Scientist: Which surface of the 14 kDa zinc-binding protein does this nanobody cover?

The target is: MSSEKEAALRRLDDSPTIFDKIIKKEIPSTVVYEDEKVLAFRDINPQAPTHILIIPKVKDGLTGLAKAEERHIEILGYLLYVAKVVAKQEGLEDGYRVVINDGPSGCQSVYHIHVHLLGGRQMNWPPG

The starting nanobody is: DVQLVESGGGLVQPGGSLRLSCAASGFTSSIYAMSWFRQAPGKEREFIGAINWYTGRTYYADSEKGRFTISRDNSKNTLYLQMNSLRPEDTAVYYCAASKVAIGLRPEFYDYWGQGTLVTVSS

Predicted structure:
Amino acid sequence: MSSEKEAALRRLDDSPTIFDKIIKKEIPSTVVYEDEKVLAFRDINPQAPTHILIIPKVKDGLTGLAKAEERHIEILGYLLYVAKVVAKQEGLEDGYRVVINDGPSGCQSVYHIHVHLLGGRQMNWPPG
Amino acid sequence: DVQLVESGGGLVQPGGSLRLSCAASGFTSSIYAMSWFRQAPGKEREFIGAINWYTGRTYYADSEKGRFTISRDNSKNTLYLQMNSLRPEDTAVYYCAASKVAIGLRPEFYDYWGQGTLVTVSS
Repeated sequence: MSSEKEAALRRLDDSPTIFDKIIKKEIPSTVVYEDEKVLAFRDINPQAPTHILIIPKVKDGLTGLAKAEERHIEILGYLLYVAKVVAKQEGLEDGYRVVINDGPSGCQSVYHIHVHLLGGRQMNWPPG
Repeated sequence: DVQLVESGGGLVQPGGSLRLSCAASGFTSSIYAMSWFRQAPGKEREFIGAINWYTGRTYYADSEKGRFTISRDNSKNTLYLQMNSLRPEDTAVYYCAASKVAIGLRPEFYDYWGQGTLVTVSS
């Protein structure tokens, strides 16, 4: 692969998404949790009474779970931890579901890693 | 440590406006965010909104209908709540809170609290 093609592929991995605009408050969002590393906000098209997206503020090449490397273990673990914190905040004592969609078959539509927190109703089994 | 003192509460008629202040003192460099909560008689403390202390970015509860505005004055280490179109159901003790690390919707996210200022909306 040529040096120019490799550079172009890396630029595509860093391309801004709608989540960058949400992080910068360039478009409206309903934020429910924020710290130095993570932002959590309500999905505009909720699939459950509670549907929250949890994202790292810095993408660091994490366009999806498939792009994770060992250096990402800490932030991935932290995203799941924040999901637990937000679930308690939202009163999901009877349980909830955490989802990461990856790639086209996983129905990923925004290529900035995000954790879905779904709750406030009985979740179906099997998923999907 | 951080001390928070609210002021500006009082009696106001329905439809009126009121501006609350919260002066922060002490170790204020440790503050990540400040927030307003309120507690009506017999109710739990309710999140109104928060501000990231250094960026000035504001966040509001879903139930907020745009009548309240949060702002800050960095030179005075003071947080404000501008309340417009007040209604009797806004009657509550209003609390200022500060967090060292995060913004969240529940009181448990906040490390420091003021003593509260009473707002009564009545004709």

Colleague: It covers target strand residues V32 to D35, loop residues including K25 and E36, and a helix bearing V85, Q89 and E90. Numbering is sequential along each chain, without an antibody scheme. All structures and outcomes here are computed predictions about the interface, not measurements.

Scientist: What does the first step do, with R to K at position 57 in CDR2 and G to K at position 104 in CDR3?

Colleague: It is predicted to bind far worse than the start. Binder R57 hydrogen-bonds to the target's I23 backbone and rests against K24 and K25, while binder G104 grazes target V32 and Q89. The variant cannot be placed reliably, and neither mutation can be blamed alone.

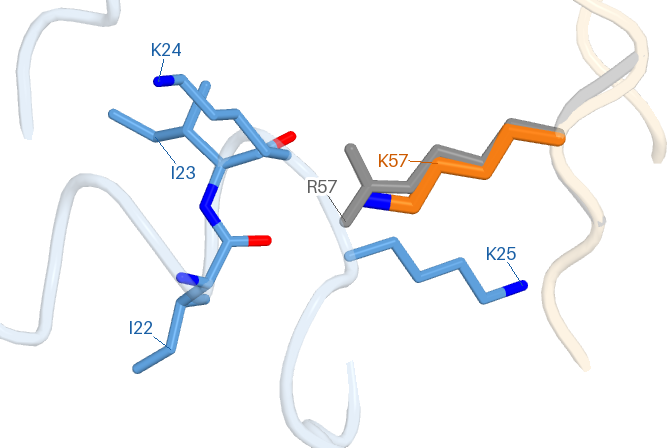
R to K at position 57, overlaid on the earlier pose, with the old side chain gray, the new orange, and target I22 to K25 blue. Here and below, any dashes link polar atoms that lie close in one sampled model; the text counts only contacts that most of the models share.

Scientist: And Y to I at position 59 in CDR2, with I to T at position 103 in CDR3?

Colleague: That pair is computed to be unfavorable. Binder Y59 touches target V31 and hydrogen-bonds to E34, whose backbone pairs with that of binder I103. The new contacts are uncertain, but isoleucine lacks tyrosine's hydroxyl, which may contribute.

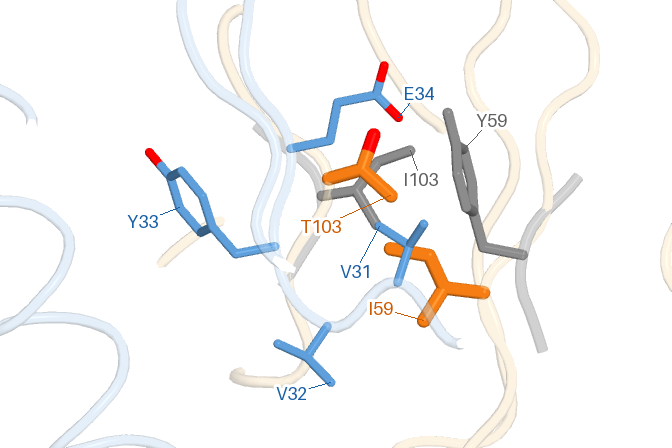
Y to I at position 59 and I to T at position 103, beside target V31 to E34.

Scientist: What about N to S at position 52 in CDR2, plus A to S at position 102 in CDR3?

Colleague: Predicted binding is much worse. Binder N52 only brushes target E34, and binder A102 sits against target Y33. With no dependable pose for the serines, the cause stays open.

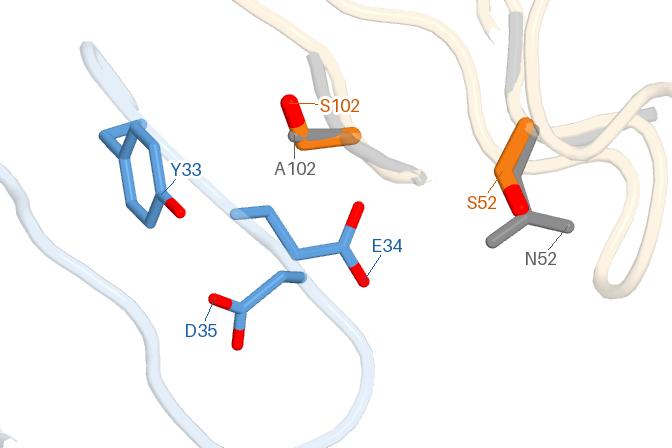
N to S at position 52 and A to S at position 102, overlaid on the earlier pose near target Y33 to D35.

Scientist: Suppose the only mutation is A to Y at position 102?

Colleague: It is computed to be strongly unfavorable. No convincing pose emerges, so I can only infer that a large ring does not fit where alanine's methyl meets target Y33.

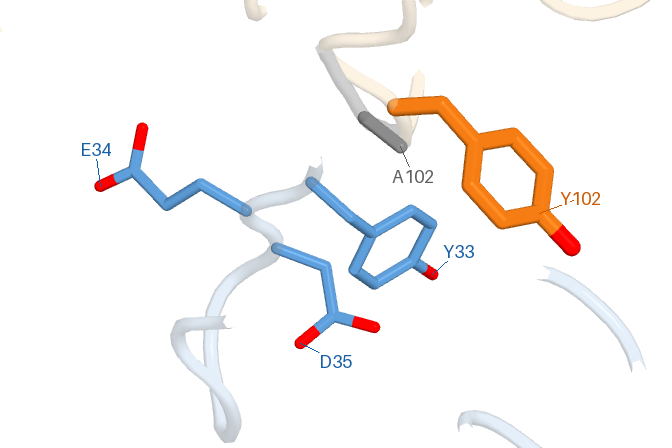
A to Y at position 102, overlaid on the earlier pose near target Y33 to D35.

Scientist: How about R to F at position 57, with L to I at position 105 in CDR3?

Colleague: This variant is predicted to bind worse. Binder L105 lies against target V32 and Q89, and its backbone hydrogen-bonds to Q89. Isoleucine's earlier branching might disturb that fit, or phenylalanine might suit the target's lysines poorly, but the new arrangement is unresolved.

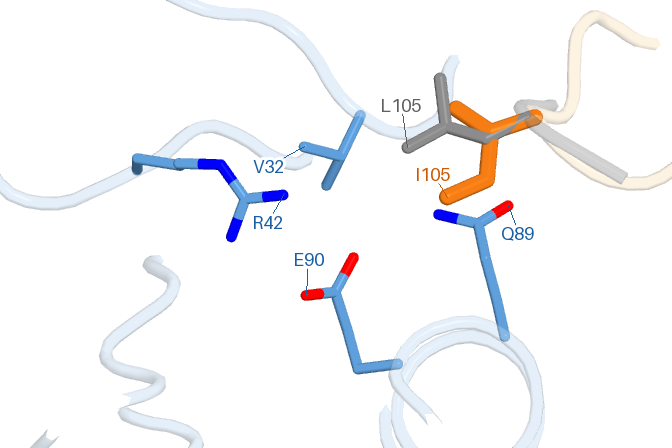
L to I at position 105, overlaid on the earlier pose near target V32 and Q89.

Scientist: And R to T at position 106, in CDR3?

Colleague: That is predicted to bind better and becomes the current lead. Arginine leans on target Q89, whereas threonine hardly reaches it. Packing against target E34 shifts from binder Y59 to binder Y32 in CDR1. Perhaps a shorter side chain lets the loops settle more easily.

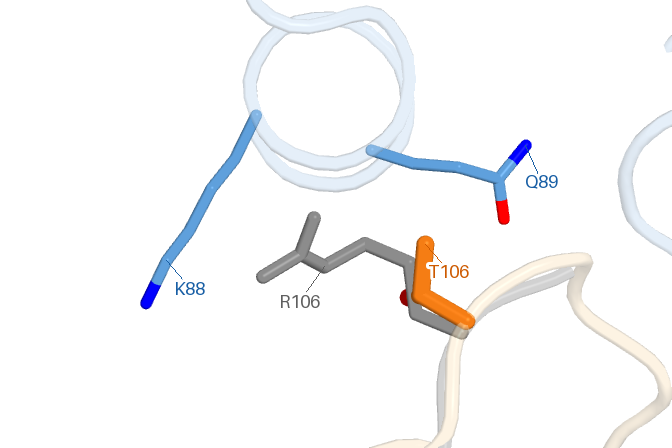
R to T at position 106, beside target K88 and Q89.

Scientist: With T106 in place, what does Y to K at position 54 in CDR2 do?

Colleague: It is computed to be favorable, so K54 joins the current lead. Neither residue keeps a lasting contact with the target, so direct contacts don't explain it. Elsewhere, binder R57 gains a hydrogen bond to the target's K24 backbone, and binder Y59 again nestles against target E34.

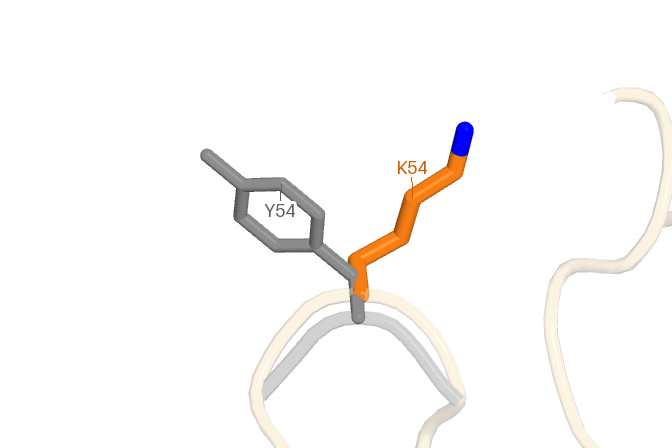
Y to K at position 54, with no target residue close enough to draw.

Scientist: What happens with I to A at position 103?

Colleague: The design is predicted to bind far worse than the current lead, and its placement is uncertain. Alanine could in principle keep the backbone hydrogen bond to target E34, so isoleucine's bulk may help hold CDR3 in shape.

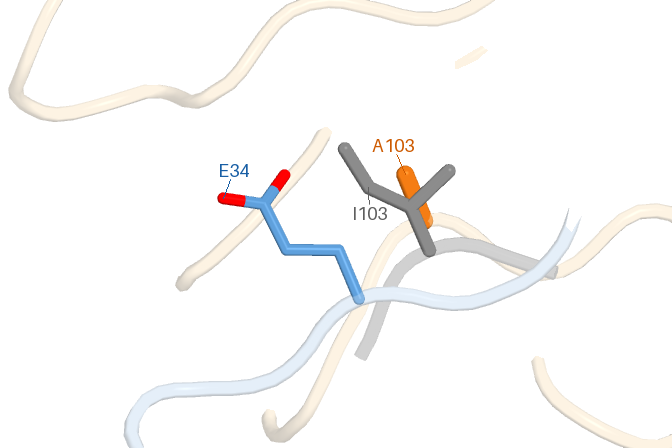
I to A at position 103, overlaid on the earlier pose near target E34.

Scientist: And L to Y at position 105?

Colleague: Predicted binding is about unchanged, and the current lead stays. Tyrosine keeps leucine's contacts and adds hydrogen bonds to target E90 and the Q89 backbone. Binder N52 also bonds to target E34, while binder R57 loses its bond to target K24. Extra hydrogen bonds need not pay, since polar groups must shed water to form them.

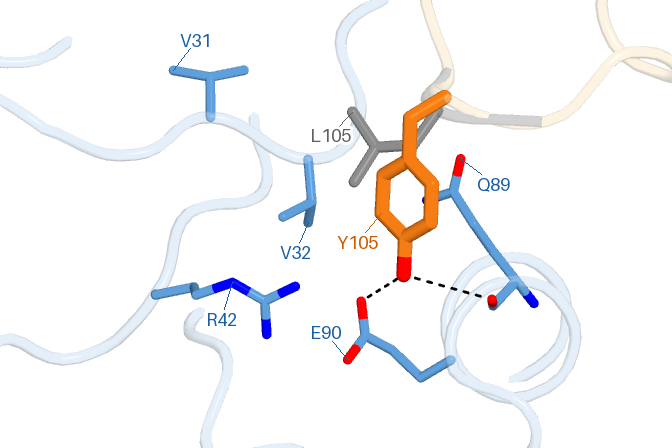
L to Y at position 105, beside target V32, Q89 and E90.

Scientist: Take A to V at position 102 together with F to L at position 109, both in CDR3.

Colleague: Together they are computed to be highly unfavorable. Valine still meets target Y33 and also reaches D35. But binder F109 spans target Y33, V85 and Q89, and leucine retains only V85. Lost aromatic packing, crowding at 102, or both could be responsible.

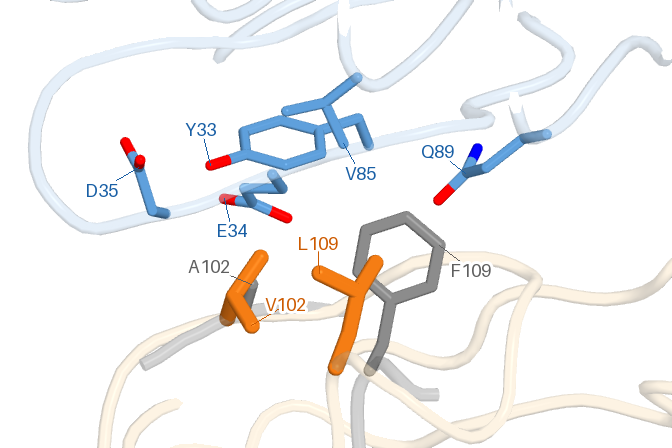
A to V at position 102 and F to L at position 109, beside target Y33, D35, V85 and Q89.

Scientist: What of Y to H at position 32, with T to M at position 106?

Colleague: Much worse binding is predicted. Histidine keeps tyrosine's hydrogen bond to target E34 but loses the packing there and the bond to the D35 backbone. Methionine presses on target Q89, as arginine does in the start. Binder Y59 also lets go of target E34, and binder R57 of target I23. The disturbance around E34 may matter, though this step isolates neither mutation.

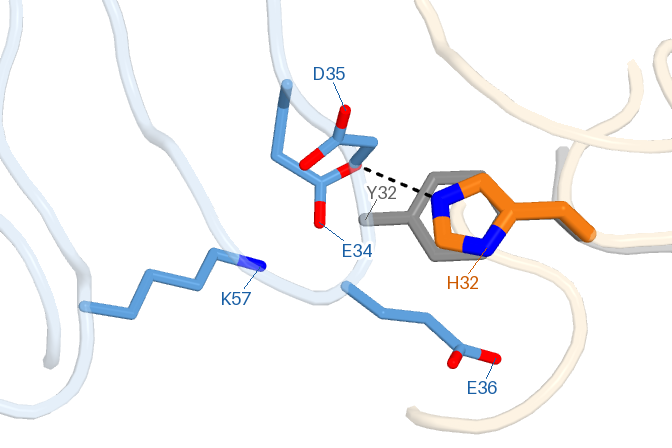
Y to H at position 32, beside target E34, D35, E36 and K57.

Scientist: How does A to Y at position 102 fare on the current lead?

Colleague: Again it is predicted to bind far worse, with no trustworthy pose. Binder T106 and K54 apparently make no extra room beside target Y33.

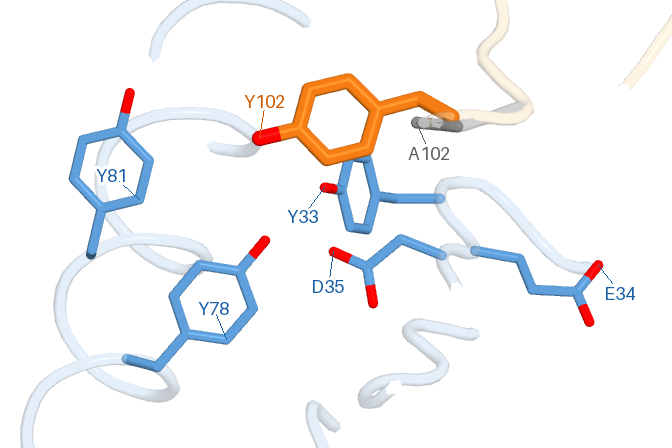
A to Y at position 102, overlaid on the earlier pose near target Y33, Y78 and Y81.

Scientist: And A to D at position 102?

Colleague: That is computed to be very unfavorable. Its contacts cannot be assigned, but swapping a methyl against target Y33 for a carboxylate near target E34 and D35 plausibly brings both crowding and repulsion.

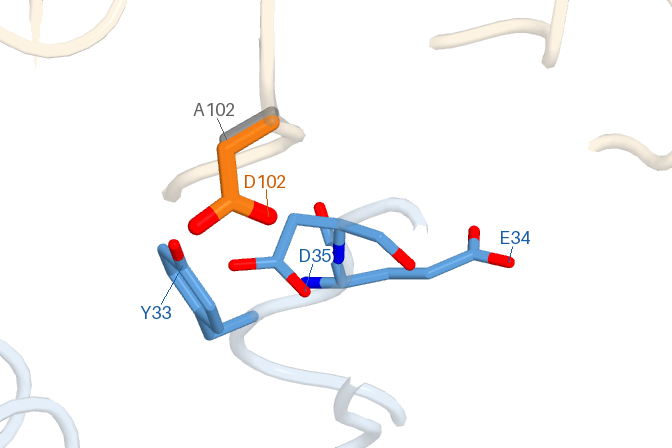
A to D at position 102, overlaid on the earlier pose near target Y33 to D35.

Scientist: What follows from Y to A at position 32 and Y to D at position 59?

Colleague: The prediction is far worse binding. Both binder tyrosines pack against and hydrogen-bond to target E34. The variant has no reliable placement, but it removes both rings and may put an acid beside that glutamate.

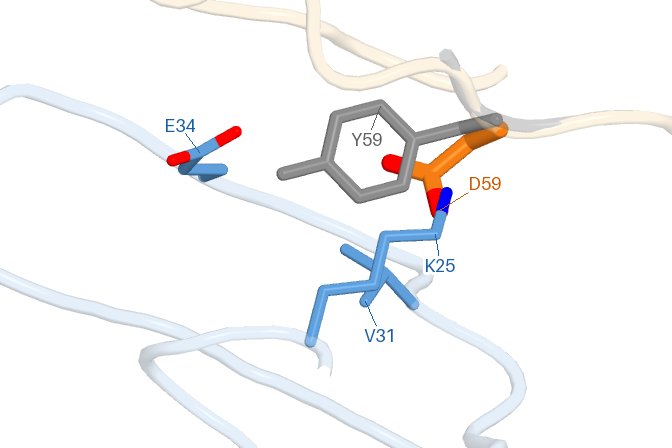
Y to D at position 59, overlaid on the earlier pose near target K25, V31 and E34.

Scientist: And R to N at position 57, with L to Y at position 105?

Colleague: This combination is predicted to bind better and becomes the current lead. Asparagine gives up arginine's bonds to the target's I23 and K24 backbone but stays against K25, which binder Y59 now also touches. Binder Y105 again adds bonds to target Q89 and E90. Since Y105 alone changes little, N57 appears to help in its company, perhaps by removing a positive charge beside the target's lysines.

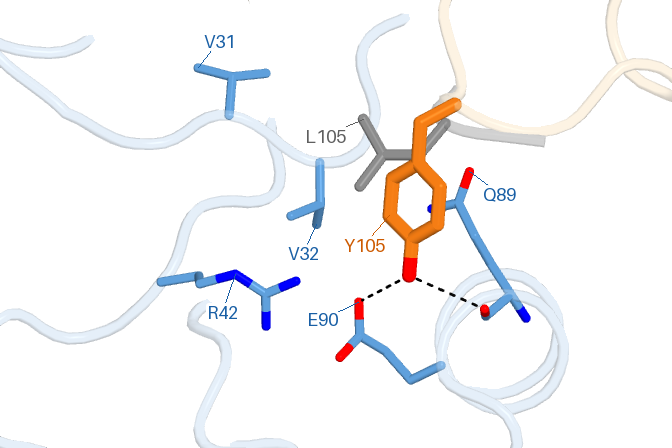
L to Y at position 105, with target V32, R42, Q89 and E90.

Scientist: Which design ranks highest overall?

Colleague: The one carrying K54, N57, Y105 and T106. It is predicted to bind far better than the start, with moderate confidence in its modelled interface.

Its sequence is: DVQLVESGGGLVQPGGSLRLSCAASGFTSSIYAMSWFRQAPGKEREFIGAINWKTGNTYYADSEKGRFTISRDNSKNTLYLQMNSLRPEDTAVYYCAASKVAIGYTPEFYDYWGQGTLVTVSS

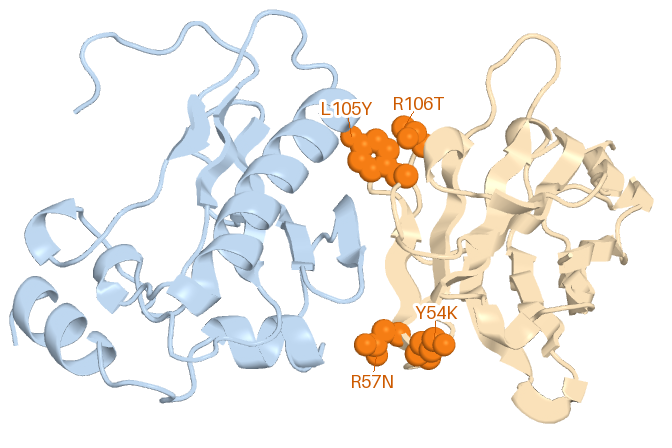
The final complex, with the target pale blue, the binder pale orange, and side chains that differ from the start as orange spheres.

Scientist: So what does this target want from a binder?

Colleague: The predictions favor a grip on target Y33 and E34: binder tyrosines at 32 and 59, a small alanine at 102, and isoleucine at 103 with its backbone paired to the strand. Toward the target helix, they favor an aromatic F109, leucine or tyrosine at 105, and a short threonine at 106. In CDR2, they favor lysine at 54 and, alongside Y105, a neutral asparagine at 57. The evidence for binder positions 32, 59 and 109 comes only from paired mutations. They argue against bulk or negative charge at 102, trimming 103 to alanine, and stripping away the tyrosines around target E34.